# A nanobody against a Pannonibacter aldolase

The target is 2,4-dihydroxyhept-2-ene-1,7-dioic acid aldolase from Pannonibacter.

Target sequence: MTTETTTLPTRRCIVETEKASRYLQQLCKHFQHKIPAEFDTEQGKITFPMGVCTLKAEGTRLTMDVTAADSAALDRLQDVVGSHFIRFAFREPQELSWQAA

Starting nanobody, numbered sequentially along the chain: QLQLVETGGGLVKPGGSLRLSCVVSGFTIRLYGMAWVRQAPGKELEWVSTISGYSGRAYYEDSVRGRFTISTDNAKNTLYLQMSSLKPEDTAVYYCARDPDLLYIRPEWLDPWGQGTQVTVSS

Here is the predicted structure of the unmutated complex.
């Protein structure tokens, strides 16, 4: 790995939902008991051991970004964040698409 | 009543193979992460492998990657660990456990646990 000054890769998922703020808060609150998480109704940040997830709720748009040191760590974060989102959004079936950001 | 029961342990020579099974009742393994964790005599618990019910992706501790394969049979609600090229340092009690958050950072965050099955690798 390079030095800490190197920009880390990020992947982004955007979900359109009337419940954007609710899902943001639910995700952050879920993890807050185990790992650092801070949030309000519009923004959130969860600091996982392998990287960071940031969230933004803008009306009906939920944006979830995961940032980590390499491809394997990114795959892990997408898996963690994605699986929890799908579990919380069981009444609103979603297909999550993650893109390089 | 959540129950996890491991079987398949035993004595095997170095270079040999074993397959561990973990039969689960009380919850559906496809909805969670499932992990294997081991404890060698006098040592702390060591995470071995996790499989995601969401993605189907498997994750391994470095010392077992390439030798161990974690898998599930969702129809039987059963988790497996196929172990090959076994070494004396693989000697341990092997536990299956549910990893509800796919974090595997701390053993205390896994719940529930099986009772374990002994694997002994010796000449």
């Amino acid at each position: 790995m390079t030095t800490e000054t190197t920009t880390l890769p990020t992947r982004r998922c955007i979900v359109e939902t009337e419940k954007a703020s609710r899902y943001l808060q639910q995700l952050c609150k879920h993890f807050q008991h185990k790992i650092p998480a801070e949030f309000d109704t519009e923004q959130g940040k969860i600091t996982f051991p392998m990287g960071v997830c940031t969230l933004k709720a803008e009306g009906t748009r939920l944006t979830m970004d995961v940032t980590a040191a390499d491809s394997a760590a990114l795959d892990r974060l997408q898996d963690v964040v994605g699986s929890h989102f799908i579990r919380f959004a069981f009444r609103e079936p979603q297909e999550l698409s993650w893109q390089a950001a | 009543q959540l129950q996890l029961v491991e079987t398949g342990g035993g004595l095997v020579k170095p270079g040999g193979s074993l397959r561990l099974s973990c039969v689960v009742s009380g919850f559906t393994i496809r909805l969670y992460g499932m992990a294997w964790v081991r404890q060698a005599p006098g040592k702390e618990l060591e995470w071995v492998s996790t499989i995601s019910g969401y993605s189907g992706r498997a994750y391994y501790e470095d010392s077992v990657r390439g030798r161990f394969t974690i898998s599930t049979d969702n129809a039987k609600n059963t988790l497996y660990l196929q172990m090959s090229s076994l070494k004396p340092e693989d000697t341990a009690v092997y536990y299956c456990a549910r990893d509800p958050d796919l974090l595997y950072i701390r053993p205390e965050w896994l719940d529930p646990w099986g009772q374990g099955t002994q694997v002994t690798v010796s000449s």

All structures and binding outcomes here are computed, so experiments might show something different.

## CDR3 and the target's helices

Trial 1 mutates the binder from D to N at position 101 and L to M at position 102. Relative to the incumbent, the best design so far, predicted binding is about the same. N101 gives up a salt bridge to target K34 and a hydrogen bond to H84, but still bonds to H30. M102 rests against target D79 and V80, as leucine does. The negative charge at 101 therefore looks dispensable.

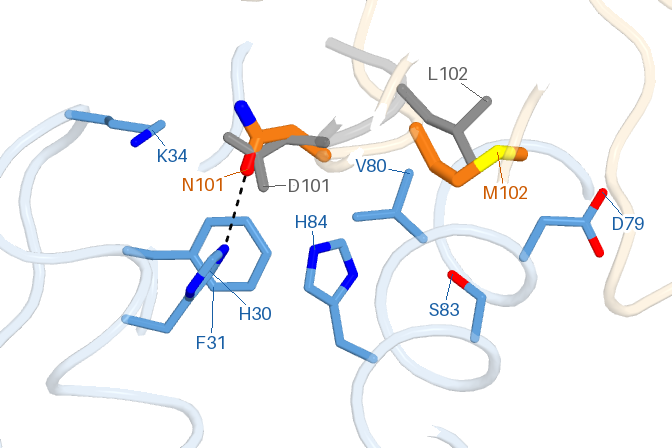
D to N at 101 and L to M at 102, with old side chains gray, new ones orange, and target residues, including H30, K34 and V80, blue. The close-ups each come from a single predicted structure, whose polar contacts are dashed; the discussion ignores those that don't recur across predictions.

Trial 2 introduces L to F at position 31 and P to S at position 100, a neutral change for modelled binding. Either side chain at 31 only grazes target R87. The backbone at 100 adds a hydrogen bond to target H84 while binder L102 loses one to target R76, possibly an even trade.

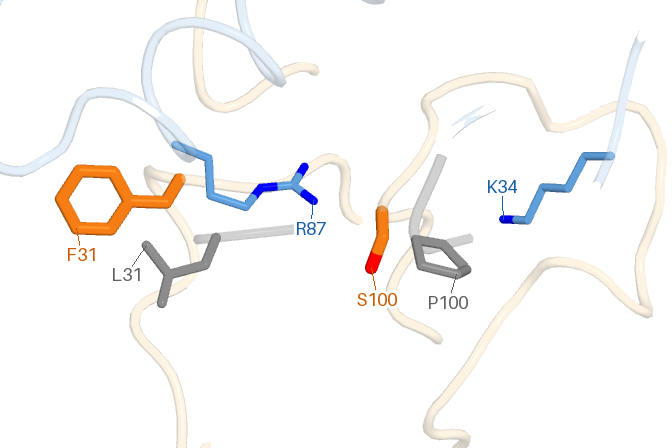
P to S at 100 and L to F at 31, with target K34 and R87.

Trial 3 makes D to G at position 101 and L to N at position 103. With these in place, the nanobody is expected to bind worse. The variant has no reliable bound structure, but the old contacts suggest a reason: glycine cannot replace the side-chain bonds to target H30 and H84, and polar asparagine poorly suits the rings of target F31 and F48.

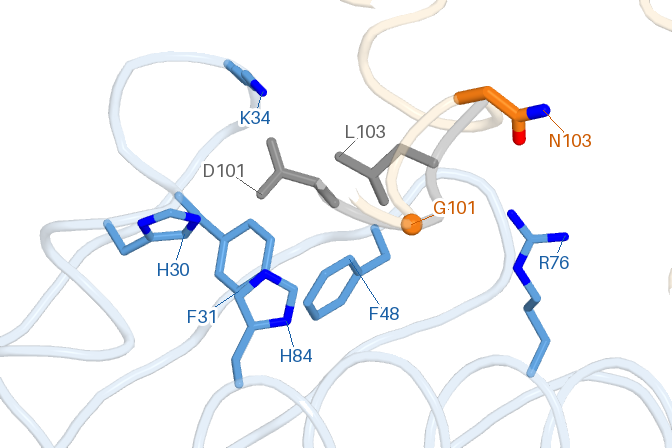
D to G at 101 and L to N at 103, laid onto the incumbent's pose beside target H30, F31, F48 and H84.

Trial 4 pairs D to N at position 101 with Y to F at position 104. Set against the incumbent, this variant is predicted to be an equivalent binder. The salt bridge to target K34 goes, as does tyrosine's hydrogen bond to target R76. Gains elsewhere, including a salt bridge from binder R57 to target D79, may compensate.

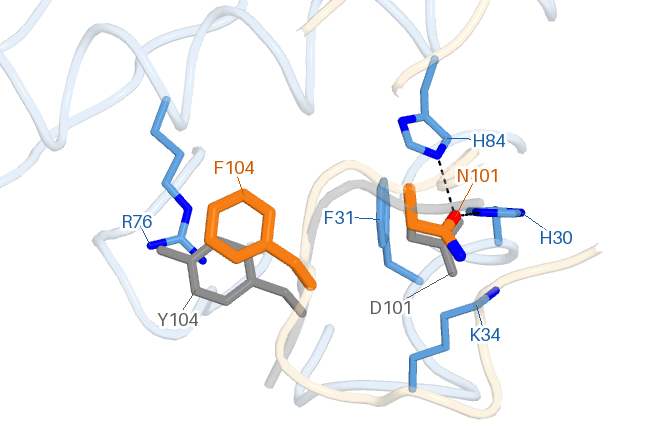
D to N at 101 and Y to F at 104, with target H30, K34, R76 and H84.

In trial 5, with L to M at position 102 and W to D at position 109, computed binding seems level with the incumbent's. Methionine again preserves leucine's contacts. Aspartate hardly reaches target K34, against which tryptophan lies, so that packing may contribute little.

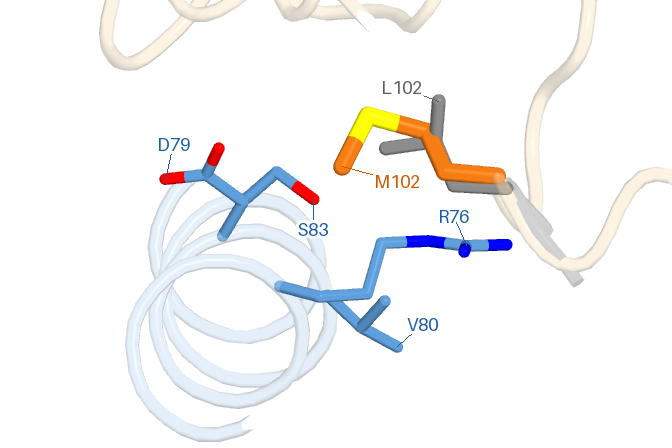
L to M at 102, with target R76, D79, V80 and S83.

Trial 6 combines P to S at position 100 with Y to F at position 104. Relative to the incumbent, it is predicted to bind better, and both mutations carry forward. The S100 backbone bonds to target H84 as well as R87. F104 stays against target R76 without tyrosine's hydrogen bond, and the backbone bond to that arginine passes from binder L102 to L103. The loop may settle more favorably, but each mutation also appears in a neutral pair, so neither earns sole credit.

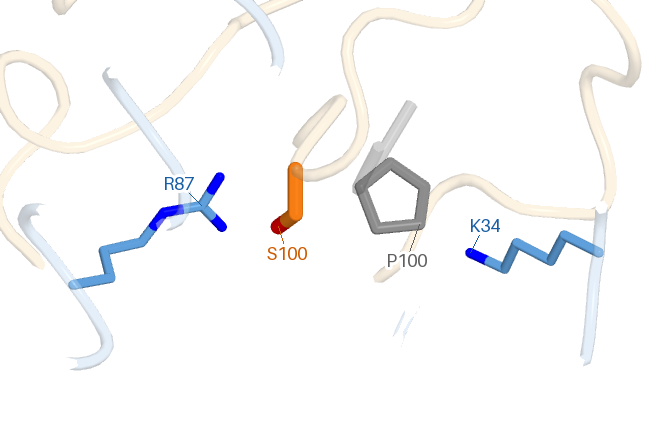
P to S at 100, with target K34 and R87.

## CDR2 and the patch around target F48 and P49

Trial 7 introduces Y to I at position 54 and I to Y at position 105, with a neutral effect on predicted binding. Y54 spreads across target D79, G82, S83, I86 and L96 and hydrogen-bonds to W98, whereas isoleucine keeps only S83 and I86. Position 105 lets go of target P49. Binder F104 shifts onto that proline, and binder L31 and S52 gain hydrogen bonds, perhaps offsetting the losses.

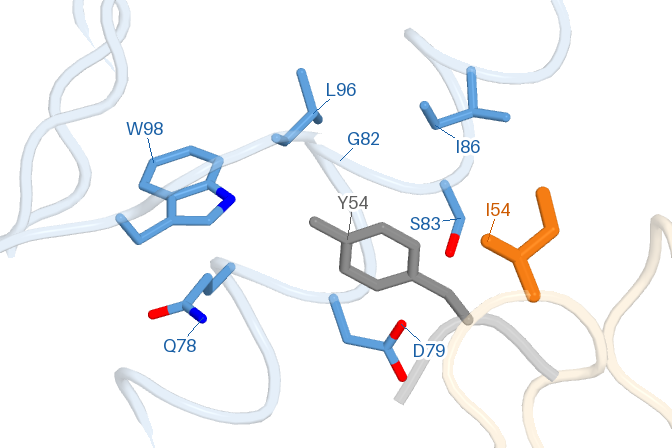
Y to I at 54, with target D79, S83, I86, L96 and W98.

Trial 8 makes L to W at position 31 and F to E at position 104. With both in place, modelled binding is worse. W31 gains packing against target I86 and R87, but E104 only brushes target R76 despite their opposite charges, and binder I105 loses target P49. A ring at 104 may support the loop better than a carboxylate, though the tryptophan could share the blame.

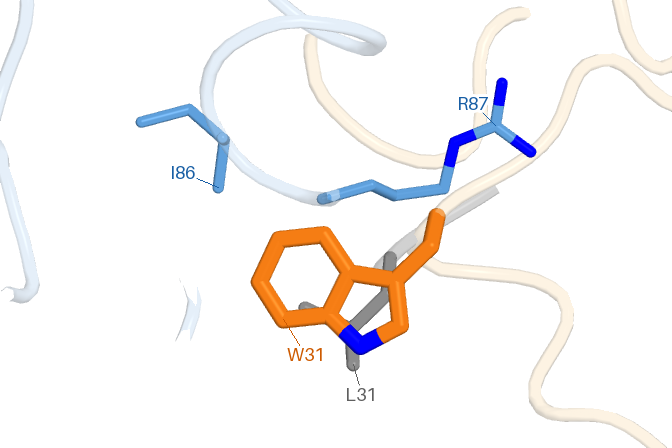
L to W at 31, with target I86 and R87.

Trial 9 brings S to K at position 55 and L to W at position 103. Set against the incumbent, this is a weaker binder in the prediction. Lysine forfeits serine's hydrogen bond to target D79. Tryptophan reaches target F31, K34, I35, F48 and P49, but loses leucine's contact with V80 and backbone bond to R76. Touching more residues need not mean fitting better.

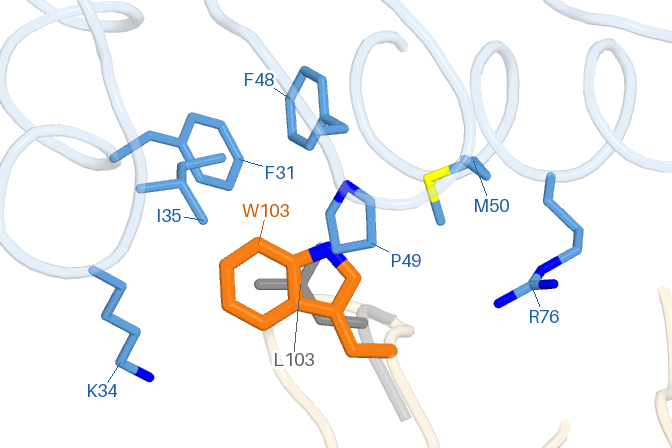
L to W at 103, with target F31, K34, I35, F48 and P49.

In trial 10, with Y to L at position 54 and R to K at position 57, computed binding seems weaker than the incumbent's. Lysine preserves the salt bridge to target D75, while L54 retains only target I86 from tyrosine's broad footprint. Lost ring packing is a plausible cause, here without the compensating contacts of trial 7.

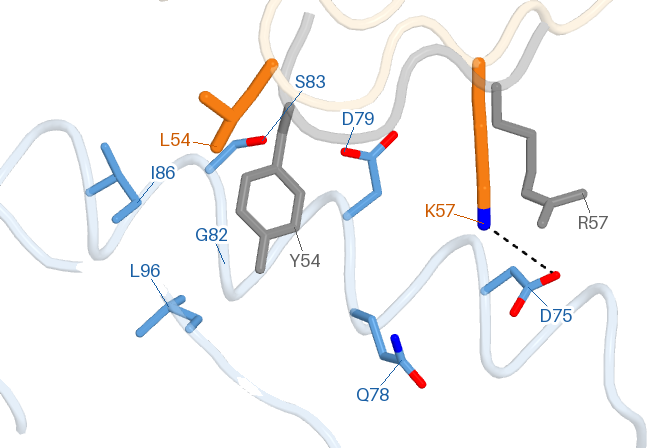
Y to L at 54 and R to K at 57, with target D75, D79, S83 and I86.

Trial 11 combines S to K at position 100 with L to S at position 103. Relative to the incumbent, it is expected to bind worse. K100 keeps the backbone bonds to target H84 and R87. Small, polar S103 loses target F48 and V80, and binder I105 leaves target P49, again suggesting that this patch needs a hydrophobic partner.

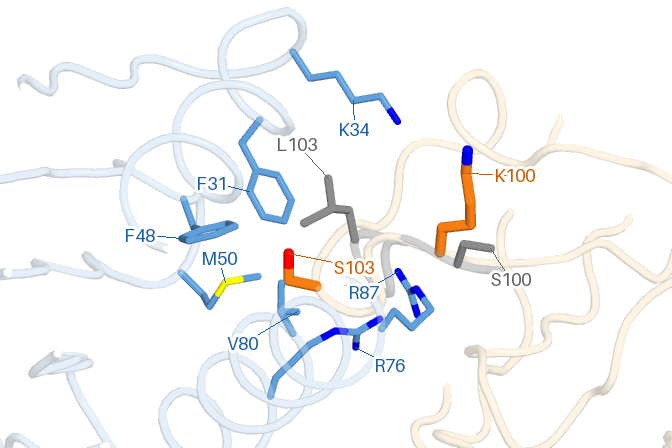
L to S at 103 and S to K at 100, with target F48, R76, V80 and R87.

## Around target H30, D79 and H84

Trial 12 introduces S to P at position 100 and D to E at position 101, a neutral change for predicted binding. Proline makes the same backbone bonds here, so they do not require serine. The longer glutamate keeps aspartate's links to target H30, H84 and K34, adding some packing without evident benefit.

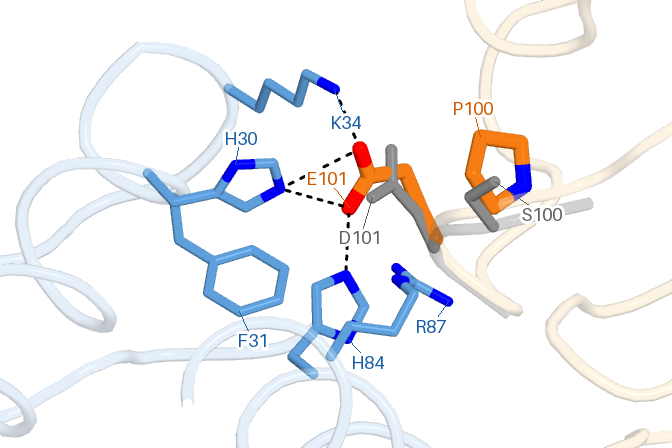
D to E at 101 and S to P at 100, with target H30, K34, H84 and R87.

Trial 13 makes Y to L at position 59 and L to M at position 102. With these in place, the nanobody is modelled to bind better and becomes the incumbent. L59 gives up tyrosine's hydrogen bond to target D79 and most of its contact with R76. Unlike in earlier trials, M102 moves from target D79 and V80 to S83 and H84. Binder L31 and S52 gain hydrogen bonds to target R87 and D79, respectively, suggesting that the pair reseats the binder along this helix.

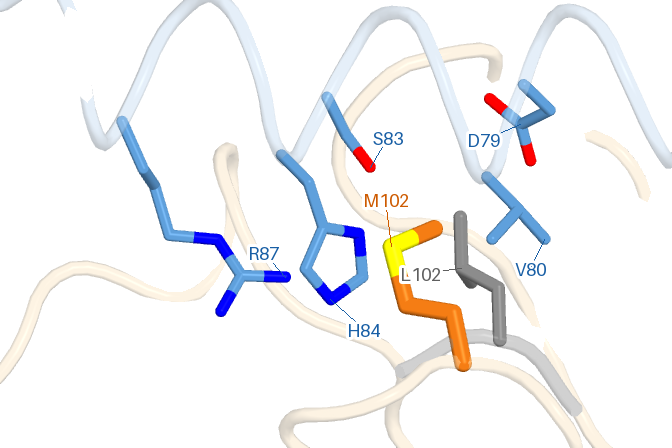
L to M at 102, with target D79, V80, S83 and H84.

Trial 14 pairs G to A at position 33 with L to Y at position 59. Set against the incumbent, the variant is a weaker predicted binder. Tyrosine recovers its contacts with target R76 and D79, while binder L31 loses target R87. Tyrosine may oppose the new seating, but A33, which makes no lasting target contact, could also disturb the loops from within.

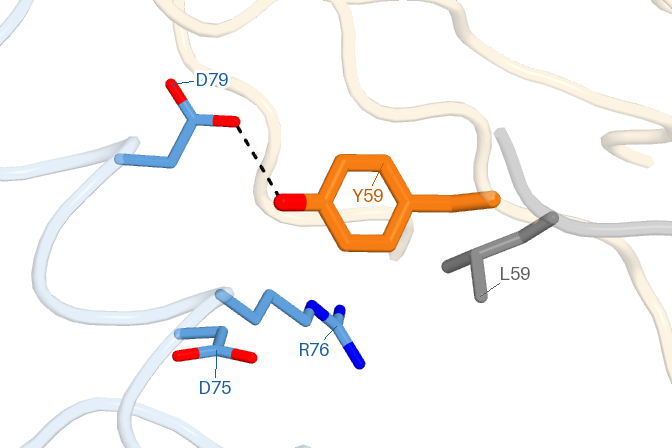
L to Y at 59, with target D75, R76 and D79.

In trial 15, with S to R at position 100 and D to Y at position 101, computed binding seems stronger than the incumbent's, and both mutations are kept. R100 retains the backbone bonds to target H84 and R87. Y101 trades aspartate's polar bonds for packing against target H30, F31 and K34, and binder L103 regains target V80. An aromatic side chain plausibly suits those rings and lysine's hydrocarbon stem, although arginine's contribution cannot be separated.

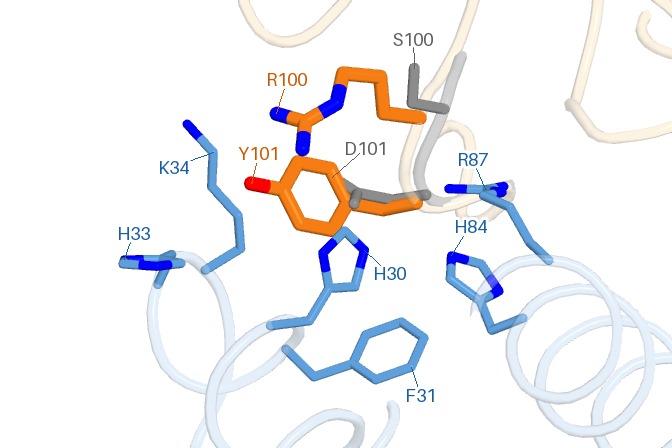
D to Y at 101 and S to R at 100, with target H30, F31, K34, H84 and R87.

Trial 16 combines L to W at position 31 with S to E at position 52. Relative to the incumbent, predicted binding is far worse. The variant cannot be placed on the target with confidence, leaving only the old contacts as clues. S52 hydrogen-bonds to target D79, so glutamate would probably crowd and repel that acid. Tryptophan might also disrupt the backbone bond from binder position 31 to target R87.

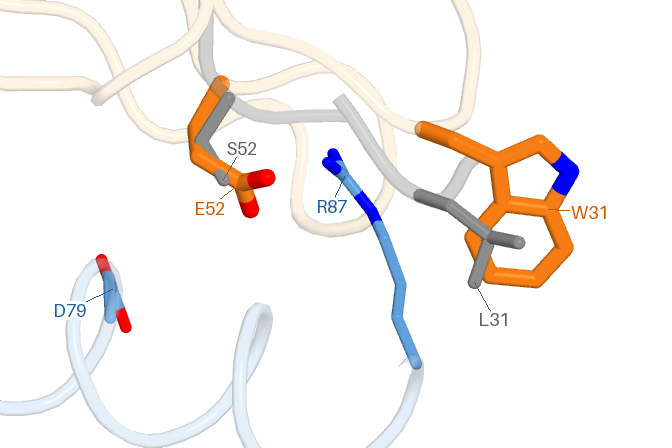
L to W at 31 and S to E at 52, with target D79 and R87.

## The whole interface

The best design comes from trial 15 and carries L59, R100, Y101, M102 and F104 in place of the starting residues. It is predicted to bind far better than the start, with a confidently modelled interface.

Final sequence: QLQLVETGGGLVKPGGSLRLSCVVSGFTIRLYGMAWVRQAPGKELEWVSTISGYSGRALYEDSVRGRFTISTDNAKNTLYLQMSSLKPEDTAVYYCARDRYMLFIRPEWLDPWGQGTQVTVSS

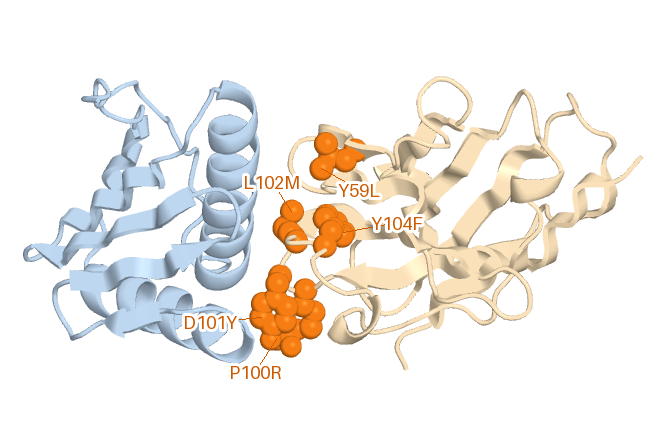
The final complex, with the target pale blue, the binder pale orange and side chains that differ from the start as orange spheres.

In CDR3, the predictions favor an aromatic residue at 101 against target H30, F31 and K34, and leucine at 103 against target I35, F48 and V80. They favor methionine at 102, against target S83 and H84, when paired with leucine at 59. Position 100 bonds through its backbone and accepts varied side chains. Phenylalanine suits 104, although the final contacts do not explain why.

In CDR2, they favor small hydrogen-bonding serines at 52 and 55 beside target D79, a broad ring at 54 along the helix, and a positive charge at 57 facing target D75.

They argue against polar or oversized residues at 103, glycine at 101, glutamate at 52 or 104, lysine at 55 and tryptophan at 31. Because every trial pairs its mutations, these preferences remain inferences, best supported in the combinations tried.